Student: The target is holo-[acyl-carrier-protein] synthase, the enzyme that attaches a phosphopantetheine arm to acyl carrier protein.

Target sequence: MKVIGIGIDVVEVDRIKSSVEEFSERFLNRVFTKSEQEYCHKQKMPELHLAARFAAKEAVAKAFGTGIGTELGWLDMEILRKESGEPEVQLRGDAKEYARQRRVKQIMVSLTHAKQYAAANAVILGT

Starting nanobody: DVQLVESGGGLVQPGGSLRLSCAASESIADVRFMAWYRQGPGEQRELVAVISDLLIAFYADSVKGRFTISRDNAKNMVYLLMSNLRPEDTAVYYCNRGGKNPWGQGTQVTVSS

A model of the two together, with the target as the first chain:
Amino acid sequence: MKVIGIGIDVVEVDRIKSSVEEFSERFLNRVFTKSEQEYCHKQKMPELHLAARFAAKEAVAKAFGTGIGTELGWLDMEILRKESGEPEVQLRGDAKEYARQRRVKQIMVSLTHAKQYAAANAVILGT
Amino acid sequence: DVQLVESGGGLVQPGGSLRLSCAASESIADVRFMAWYRQGPGEQRELVAVISDLLIAFYADSVKGRFTISRDNAKNMVYLLMSNLRPEDTAVYYCNRGGKNPWGQGTQVTVSS
């Protein structure tokens, strides 16, 4: 198992909040799965958790070296929580095949947020 | 007040392409939303495309798949790439900060039928 890539991203929570206020469901459905939206909206301050997942998807895309785009779209990634509470990334659709072609075996992420910022990093492991 | 100068319009045949440019007189780096609107003869101004500072874009149904909005904050520029143009795309196109005054003079796009 080798490290294929690493990524980090930091986003201002107010940028996420502004997008939700302006575009509501259109923004949410463009970037987040329904499961992600449901989880985040159950939290006391949903915008923090949304921002952290936004940063996580950006970090994963950076770790692949592609950015968000054709190979790895916003909805091709889902940030879930394990029973332990640790975050987990699941790839969907064309992104799953792209990861297989890159010989990816594991994607690890860590997320955090403070009052004004959310951040995430990602490490991609494979053969 | 921020001034917005649109350019790149012209006469084009159906199926053709144009790239509109919008130059801002001040930094747009902190502007949450930049947008393109259009106004046909005798019509109200309508939203065509919007792009956030997170680079997430939204489009009117009538242009989705044919138009692409982008922004370059370092150059204070907003762009609209229009492809597969149709006669109904004929209008004056305006760049704006989410529908707020002031408005520029716009740039005329004419698609010949």
């Amino acid at each position: 198992m080798k490290v294929i890539g690493i990524g980090i991203d930091v986003v201002e929570v107010d940028r996420i909040k502004s997008s939700v206020e302006e575009f509501s469901e259109r923004f949410l459905n463009r970037v987040f799965t329904k499961s992600e939206q449901e989880y985040c909206h159950k939290q006391k301050m949903p915008e923090l958790h949304l921002a952290a997942r936004f940063a996580a998807k950006e970090a994963v895309a950076k770790a692949f070296g592609t950015g968000i785009g054709t190979e790895l779209g916003w909805l091709d990634m889902e940030i879930l929580r394990k029973e332990s509470g640790e975050p987990e990334v699941q790839l969907r659709g064309d992104a799953k095949e792209y990861a297989r072609q890159r010989r990816v075996k594991q994607i690890m992420v860590s997320l955090t947020h403070a009052k004004q910022y959310a951040a995430a990093n990602a490490v991609i492991l494979g053969t | 007040d921020v001034q917005l100068v649109e350019s790149g319009g012209g006469l084009v045949q159906p199926g053709g392409s144009l790239r509109l440019s919008c130059a801002a007189s001040e930094s747009i780096a902190d502007v949450r939303f930049m947008a393109w609107y259009r106004q046909g003869p005798g019509e109200q101004r309508e939203l065509v495309a919007v792009i956030s500072d997170l680079l997430i874009a939204f489009y009117a149904d009538s242009v989705k798949g044919r138009f692409t909005i982008s922004r370059d904050n370092a150059k204070n520029m907003v762009y609209l790439l229009m492809s597969n143009l149709r006669p109904e795309d004929t209008a004056v196109y305006y760049c704006n900060r989410g529908g707020k005054n002031p408005w520029g003079q716009g740039t005329q796009v004419t698609v010949s039928s």

Where does the nanobody sit?

Tutor: On a mostly helical patch, where the target's hydrophobic I16, F23, F27, V31, F54 and W74 lie alongside charged R15, E22, R26 and R30. CDR2 supplies most contacts, with help from CDR1. Numbering is sequential along each chain, without an antibody scheme. All structures and changes in binding here are computed, and none is measured.

Student: The first trial makes the substitutions R32N and S52T in the nanobody. What happens?

Tutor: It ranks about the same, so the starting design stays. Binder R32 lies against the target's R15, close to a like charge, and hydrogen-bonds to S18; asparagine keeps only a faint touch on S18. At 52, serine grazes the target's S19, while threonine rests on F23. A loss and a gain may cancel.

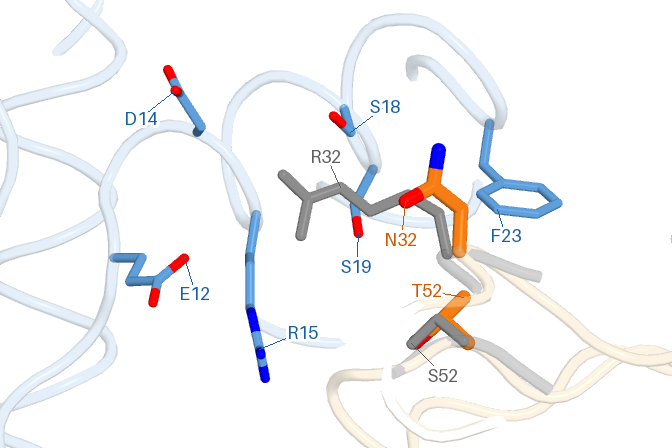
R32N and S52T near target R15, S18, S19 and F23, with old side chains gray, new ones orange and target residues blue. Dashes in these pictures mark polar contacts in a single prediction; some don't hold up in repeat predictions, and the text doesn't count them.

Student: What about S52A with F58M?

Tutor: The pair ranks worse. Binder F58 lies against the target's F23, R26 and F27, and flexible methionine may replace that flat ring poorly. Alanine also removes the hydroxyl near the target's S19. The variant has no reliable pose, so its contacts are unknown.

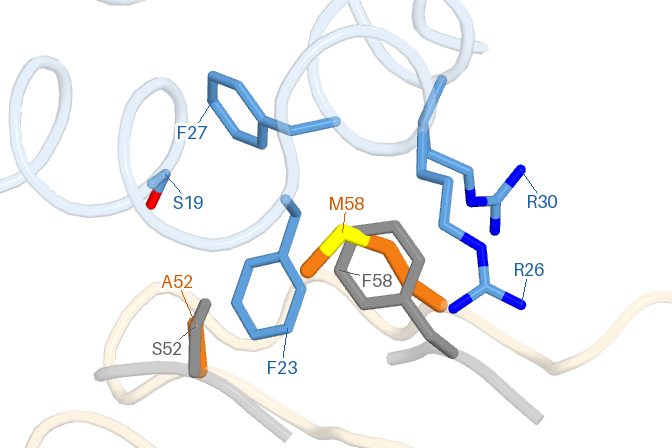
S52A and F58M beside target S19, F23, R26 and F27.

Student: And I56P with F58Y?

Tutor: The modelled interface deteriorates, and the placement becomes uncertain. Binder I56 normally fits against the target's F27, V31 and W74. Proline shortens that reach and constrains the backbone, while tyrosine adds a hydroxyl to the ring at 58. Either could be responsible.

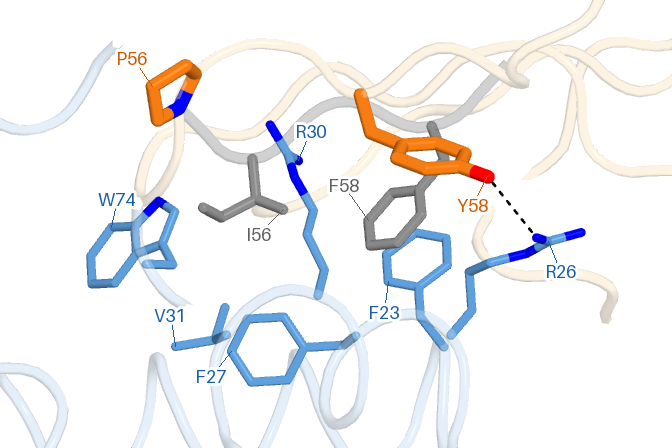
I56P and F58Y with target F23, F27, V31 and W74.

Student: How do R32S and L54Q fare?

Tutor: Predicted affinity falls. Binder L54 nestles among the target's R15, I16, F27 and F54, largely greasy surroundings that probably suit a polar amide badly. Serine also gives up the long reach of binder R32. With no dependable pose, this remains an inference.

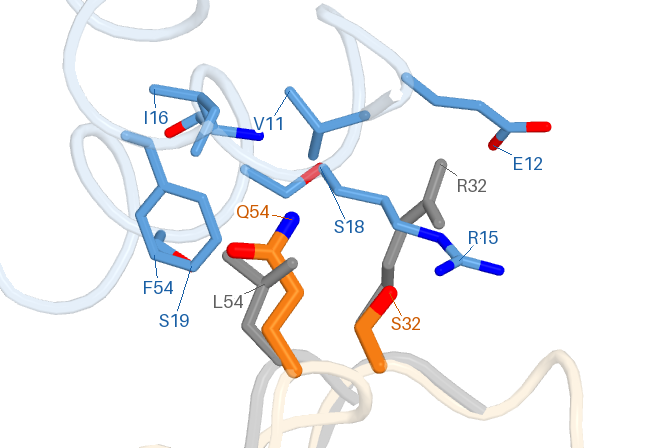
R32S and L54Q near target R15, I16, S18 and F54.

Student: What does L54I with I56M do?

Tutor: It underperforms in silico, and the starting design is still the best design so far. Both side chains stay hydrophobic, but isoleucine branches nearer the backbone than leucine, and methionine is unbranched. Shape may therefore matter against the target's I16, F27 and V31, though no clear pose emerges to show it.

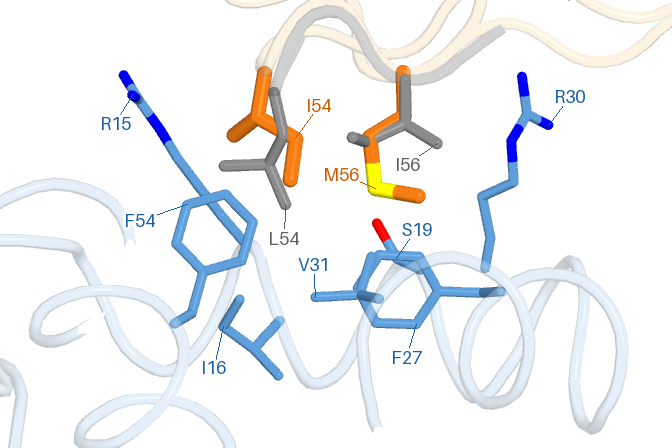
L54I and I56M with target I16, F27, V31 and F54.

Student: What comes of L54F with G98Y?

Tutor: It ranks far better and becomes the best design so far. The binder's new F54 keeps the target's R15, I16 and F54, and trades F27 for V11. In CDR3, glycine has no steady contact, whereas tyrosine lies against the target's E22. Binder D53 stops packing against R15 but retains their salt bridge. The added surface at 98 could explain the gain, although the two substitutions cannot be separated here.

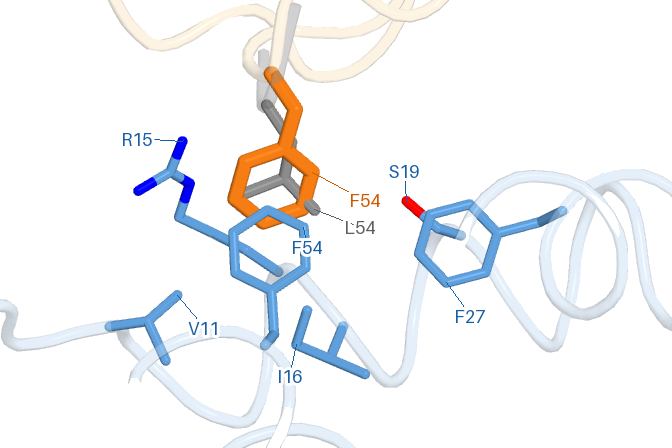
L54F beside target V11, R15, I16, F27 and F54.

Student: Starting from that design, what about F54L with I56E?

Tutor: Predicted affinity falls sharply, and no pose is trustworthy. Leucine restores the original residue at 54, while glutamate puts a charge where binder I56 meets the target's F27. Burying a carboxylate against an aromatic face is costly, making I56E the likelier cause.

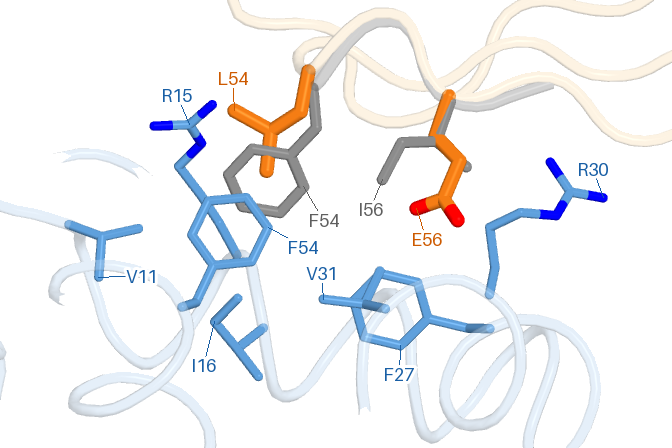
F54L and I56E near target I16, F27, V31 and F54.

Student: And F54A alone in the binder?

Tutor: That is far inferior by the score. A methyl group cannot span the space the ring fills among the target's V11, R15, I16 and F54. The pose is unresolved, but this single substitution suggests that the position needs hydrophobic bulk.

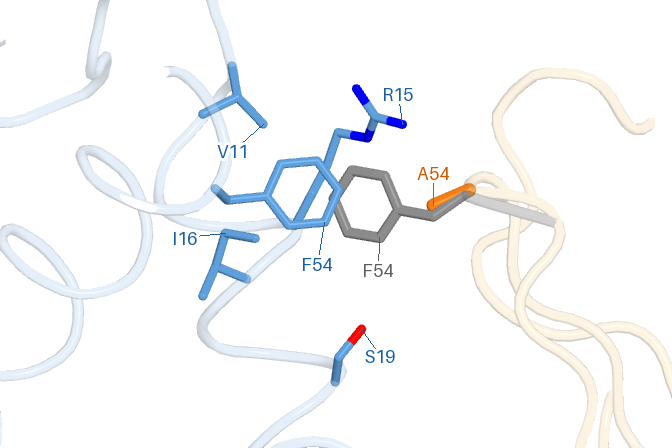
F54A with target V11, R15, I16 and F54.

Student: How does F58K with Y59L turn out?

Tutor: It ranks far worse, without a settled pose. Lysine replaces the ring against the target's F23 and F27 and brings positive charge near R26. Binder Y59 has a backbone hydrogen bond with R26, which leucine could in principle keep, so its part is unclear.

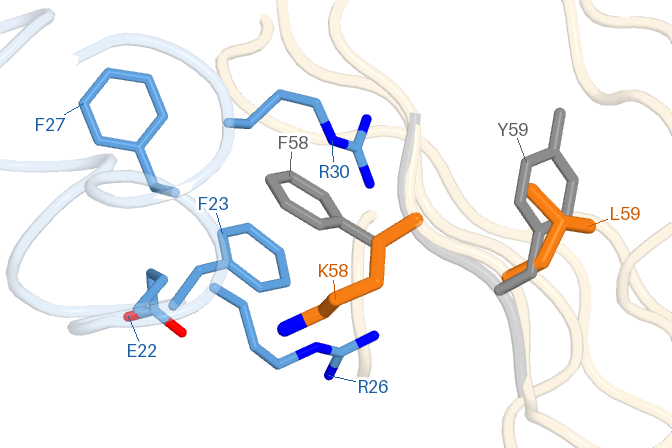
F58K and Y59L beside target F23, R26, F27 and R30.

Student: What about A57I with F58Y?

Tutor: The modelled interface deteriorates greatly. Binder A57 makes a backbone hydrogen bond with the target's R30, and a bulky branched residue might disturb it. The tyrosine hydroxyl might also fit poorly near the target's F23 and F27. The placement is too uncertain to say which.

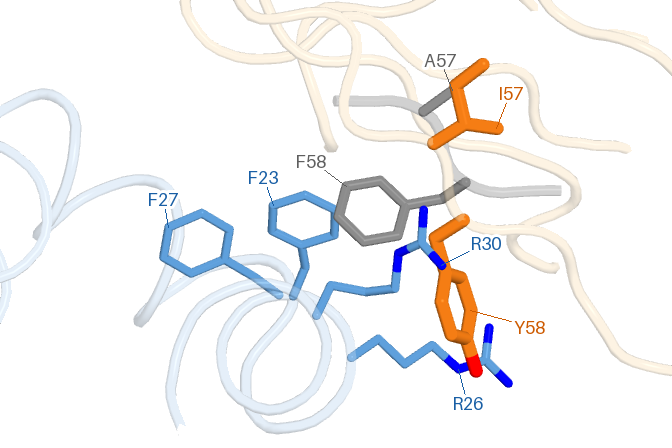
A57I and F58Y near target F23, R26, F27 and R30.

Student: And D53E with F58Y?

Tutor: This underperforms by a wide margin in silico, again with no reliable pose. Glutamate keeps the charge that pairs binder D53 with the target's R15, but holds it farther out. All three variants carrying F58Y rank worse, which casts suspicion on the hydroxyl, though each has a second substitution.

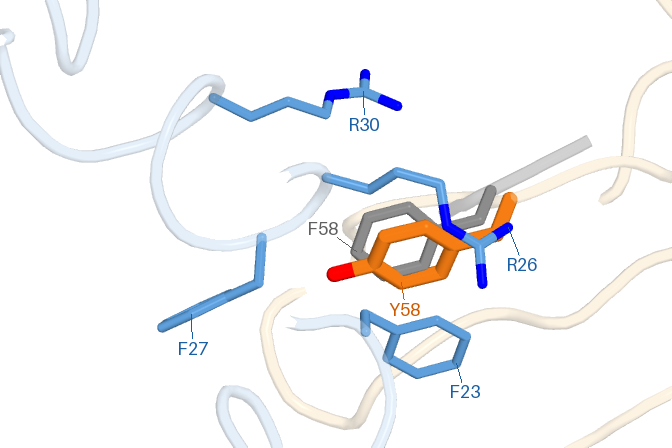
F58Y with target F23, R26, F27 and R30.

Student: What do V50T and F54V do?

Tutor: Predicted affinity falls steeply. Threonine puts a hydroxyl where binder V50 touches the target's F23, and valine at 54 is probably too short to reach across the target's V11, I16 and F54. Both reduce hydrophobic surface, though the new contacts cannot be determined.

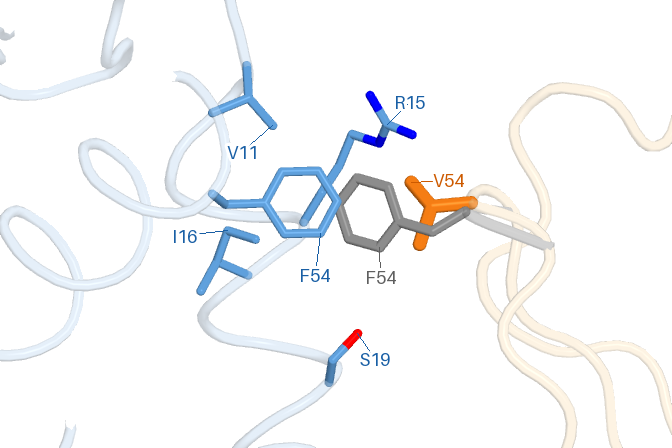
F54V near target V11, R15, I16 and F54.

Student: What about F58K by itself?

Tutor: It ranks far worse, so this substitution is damaging even without Y59L. The model finds no convincing pose. Losing the ring against the target's F23 and F27, and adding a like charge near R26 and R30, are both plausible reasons.

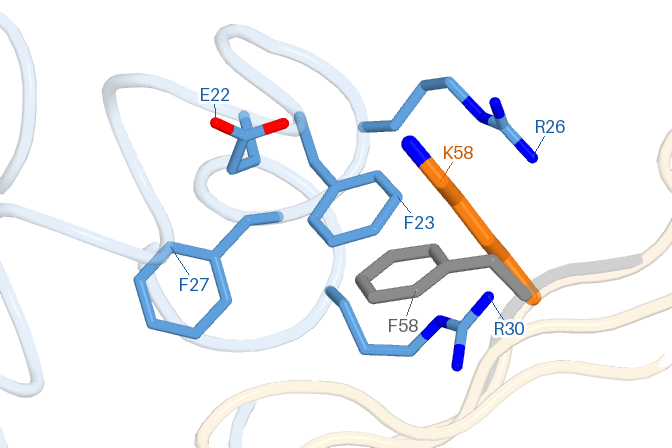
F58K beside target F23, R26, F27 and R30.

Student: How do D53Q and F54L fare?

Tutor: The modelled interface improves, giving a new best design so far, which retains Y98. Glutamine exchanges the salt bridge with the target's R15 for packing against it. Leucine gives up the target's V11 and regains F27, while binder I56 picks up the target's V31 and F54. Binder R32 leaves R15 and now leans on S18 without a hydrogen bond, and binder Y59 loses its backbone bond to R26. Closer hydrophobic packing may outweigh the lost polar bonds, but neither substitution can take sole credit.

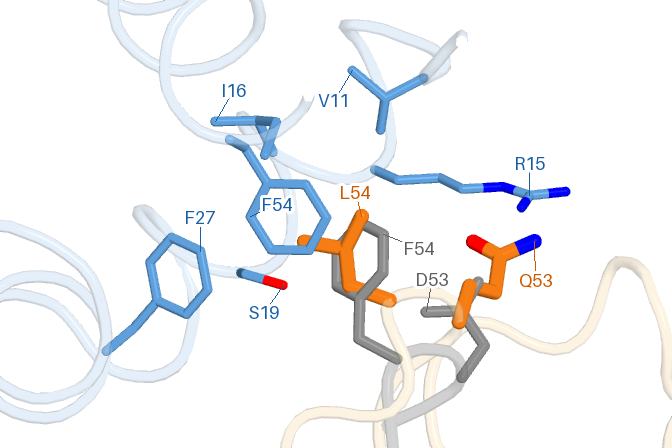
D53Q and F54L with target V11, R15, I16, F27 and F54.

Student: On that design, what about L54N with F58W?

Tutor: It is much inferior by the score, and its placement is unreliable. Asparagine brings a short polar group to the target's I16, F27 and F54. Tryptophan remains aromatic but may be too large for the space by the target's F23 and R26.

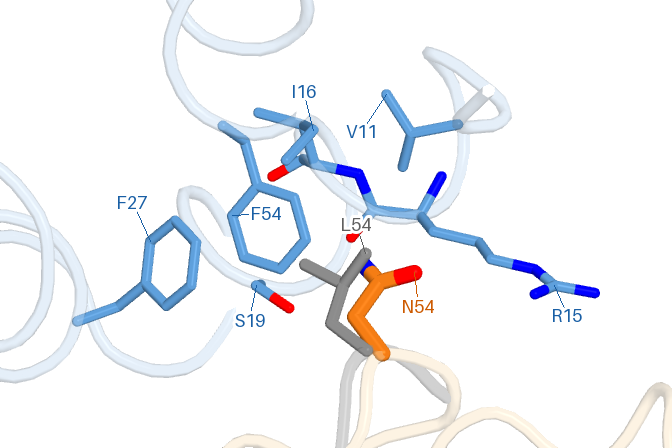
L54N near target R15, I16, F27 and F54.

Student: And S52T alone?

Tutor: Predicted affinity rises, and this becomes the best design so far. Serine only brushes the target's S19, whereas threonine meets F23, probably through its extra methyl group. The same contact appears in the first trial, where R32N or the different background may mask its benefit.

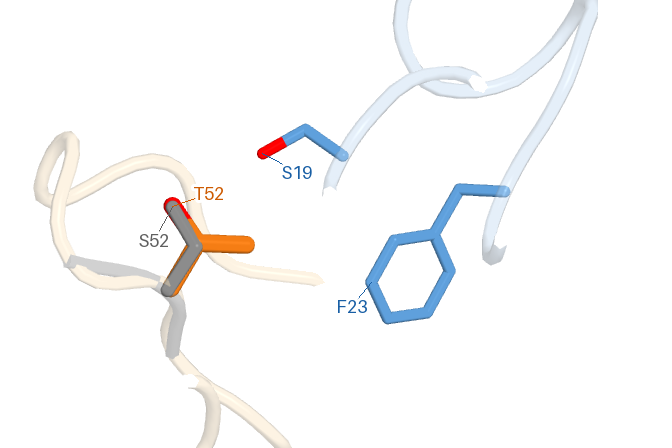
S52T beside target S19 and F23.

Student: What happens with T52P and L54G?

Tutor: The variant ranks far worse and has no credible pose. Glycine removes the whole side chain that meets the target's R15, I16, F27 and F54. Proline replaces the threonine against F23 and may distort CDR2.

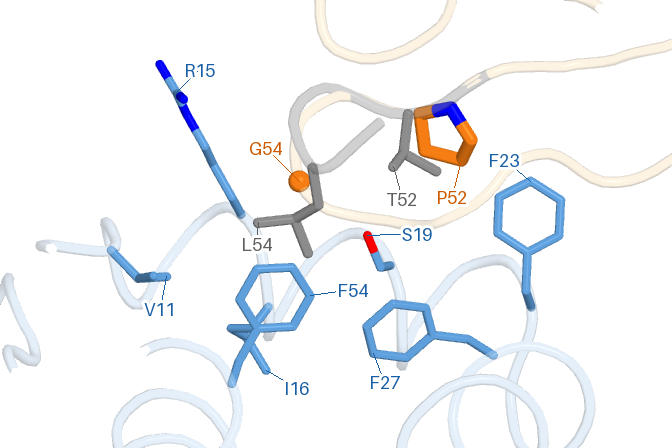
T52P and L54G near target I16, F23, F27 and F54.

Student: Which design is best overall?

Tutor: The one carrying S52T, D53Q and G98Y, with leucine back at 54. It ranks far better than the start, and its interface is predicted with confidence.

Final sequence: DVQLVESGGGLVQPGGSLRLSCAASESIADVRFMAWYRQGPGEQRELVAVITQLLIAFYADSVKGRFTISRDNAKNMVYLLMSNLRPEDTAVYYCNRYGKNPWGQGTQVTVSS

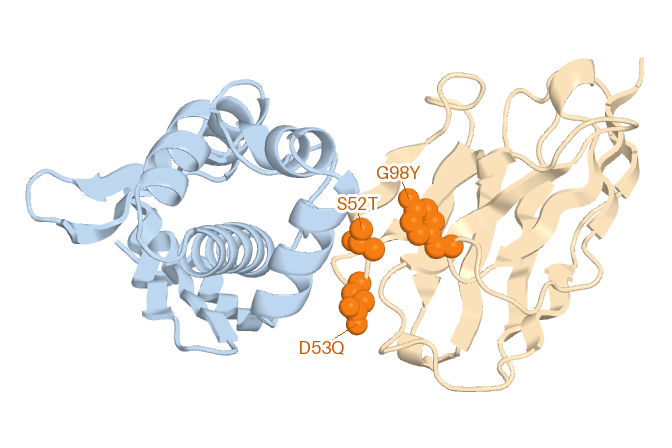
The final complex, with the target pale blue, the binder pale orange and side chains that differ from the start as orange spheres.

Student: So what does this target want from a binder?

Tutor: The predictions favor a well-fitted hydrophobic CDR2. Binder position 54 needs leucine or phenylalanine against the target's R15, I16 and F54. Isoleucine at 56 covers the target's F27, V31, F54 and W74, and phenylalanine at 58 meets F23, R26, F27 and R30. Binder F33, V50 and T52 also gather around the target's F23.

At the rim, the favored design has binder Y98 packing against and hydrogen-bonding to the target's E22, and neutral Q53 lying along R15. Binder R32 forms a salt bridge with the target's D14, and the backbone of binder A57 bonds to R30.

The predictions argue against small or polar residues at 54, charge at 56 or 58, and proline at 52 or 56. Even conservative changes at 56 and 58 deserve caution. Only F54A and F58K are shown to be harmful on their own in the model; the other warnings rest on paired substitutions.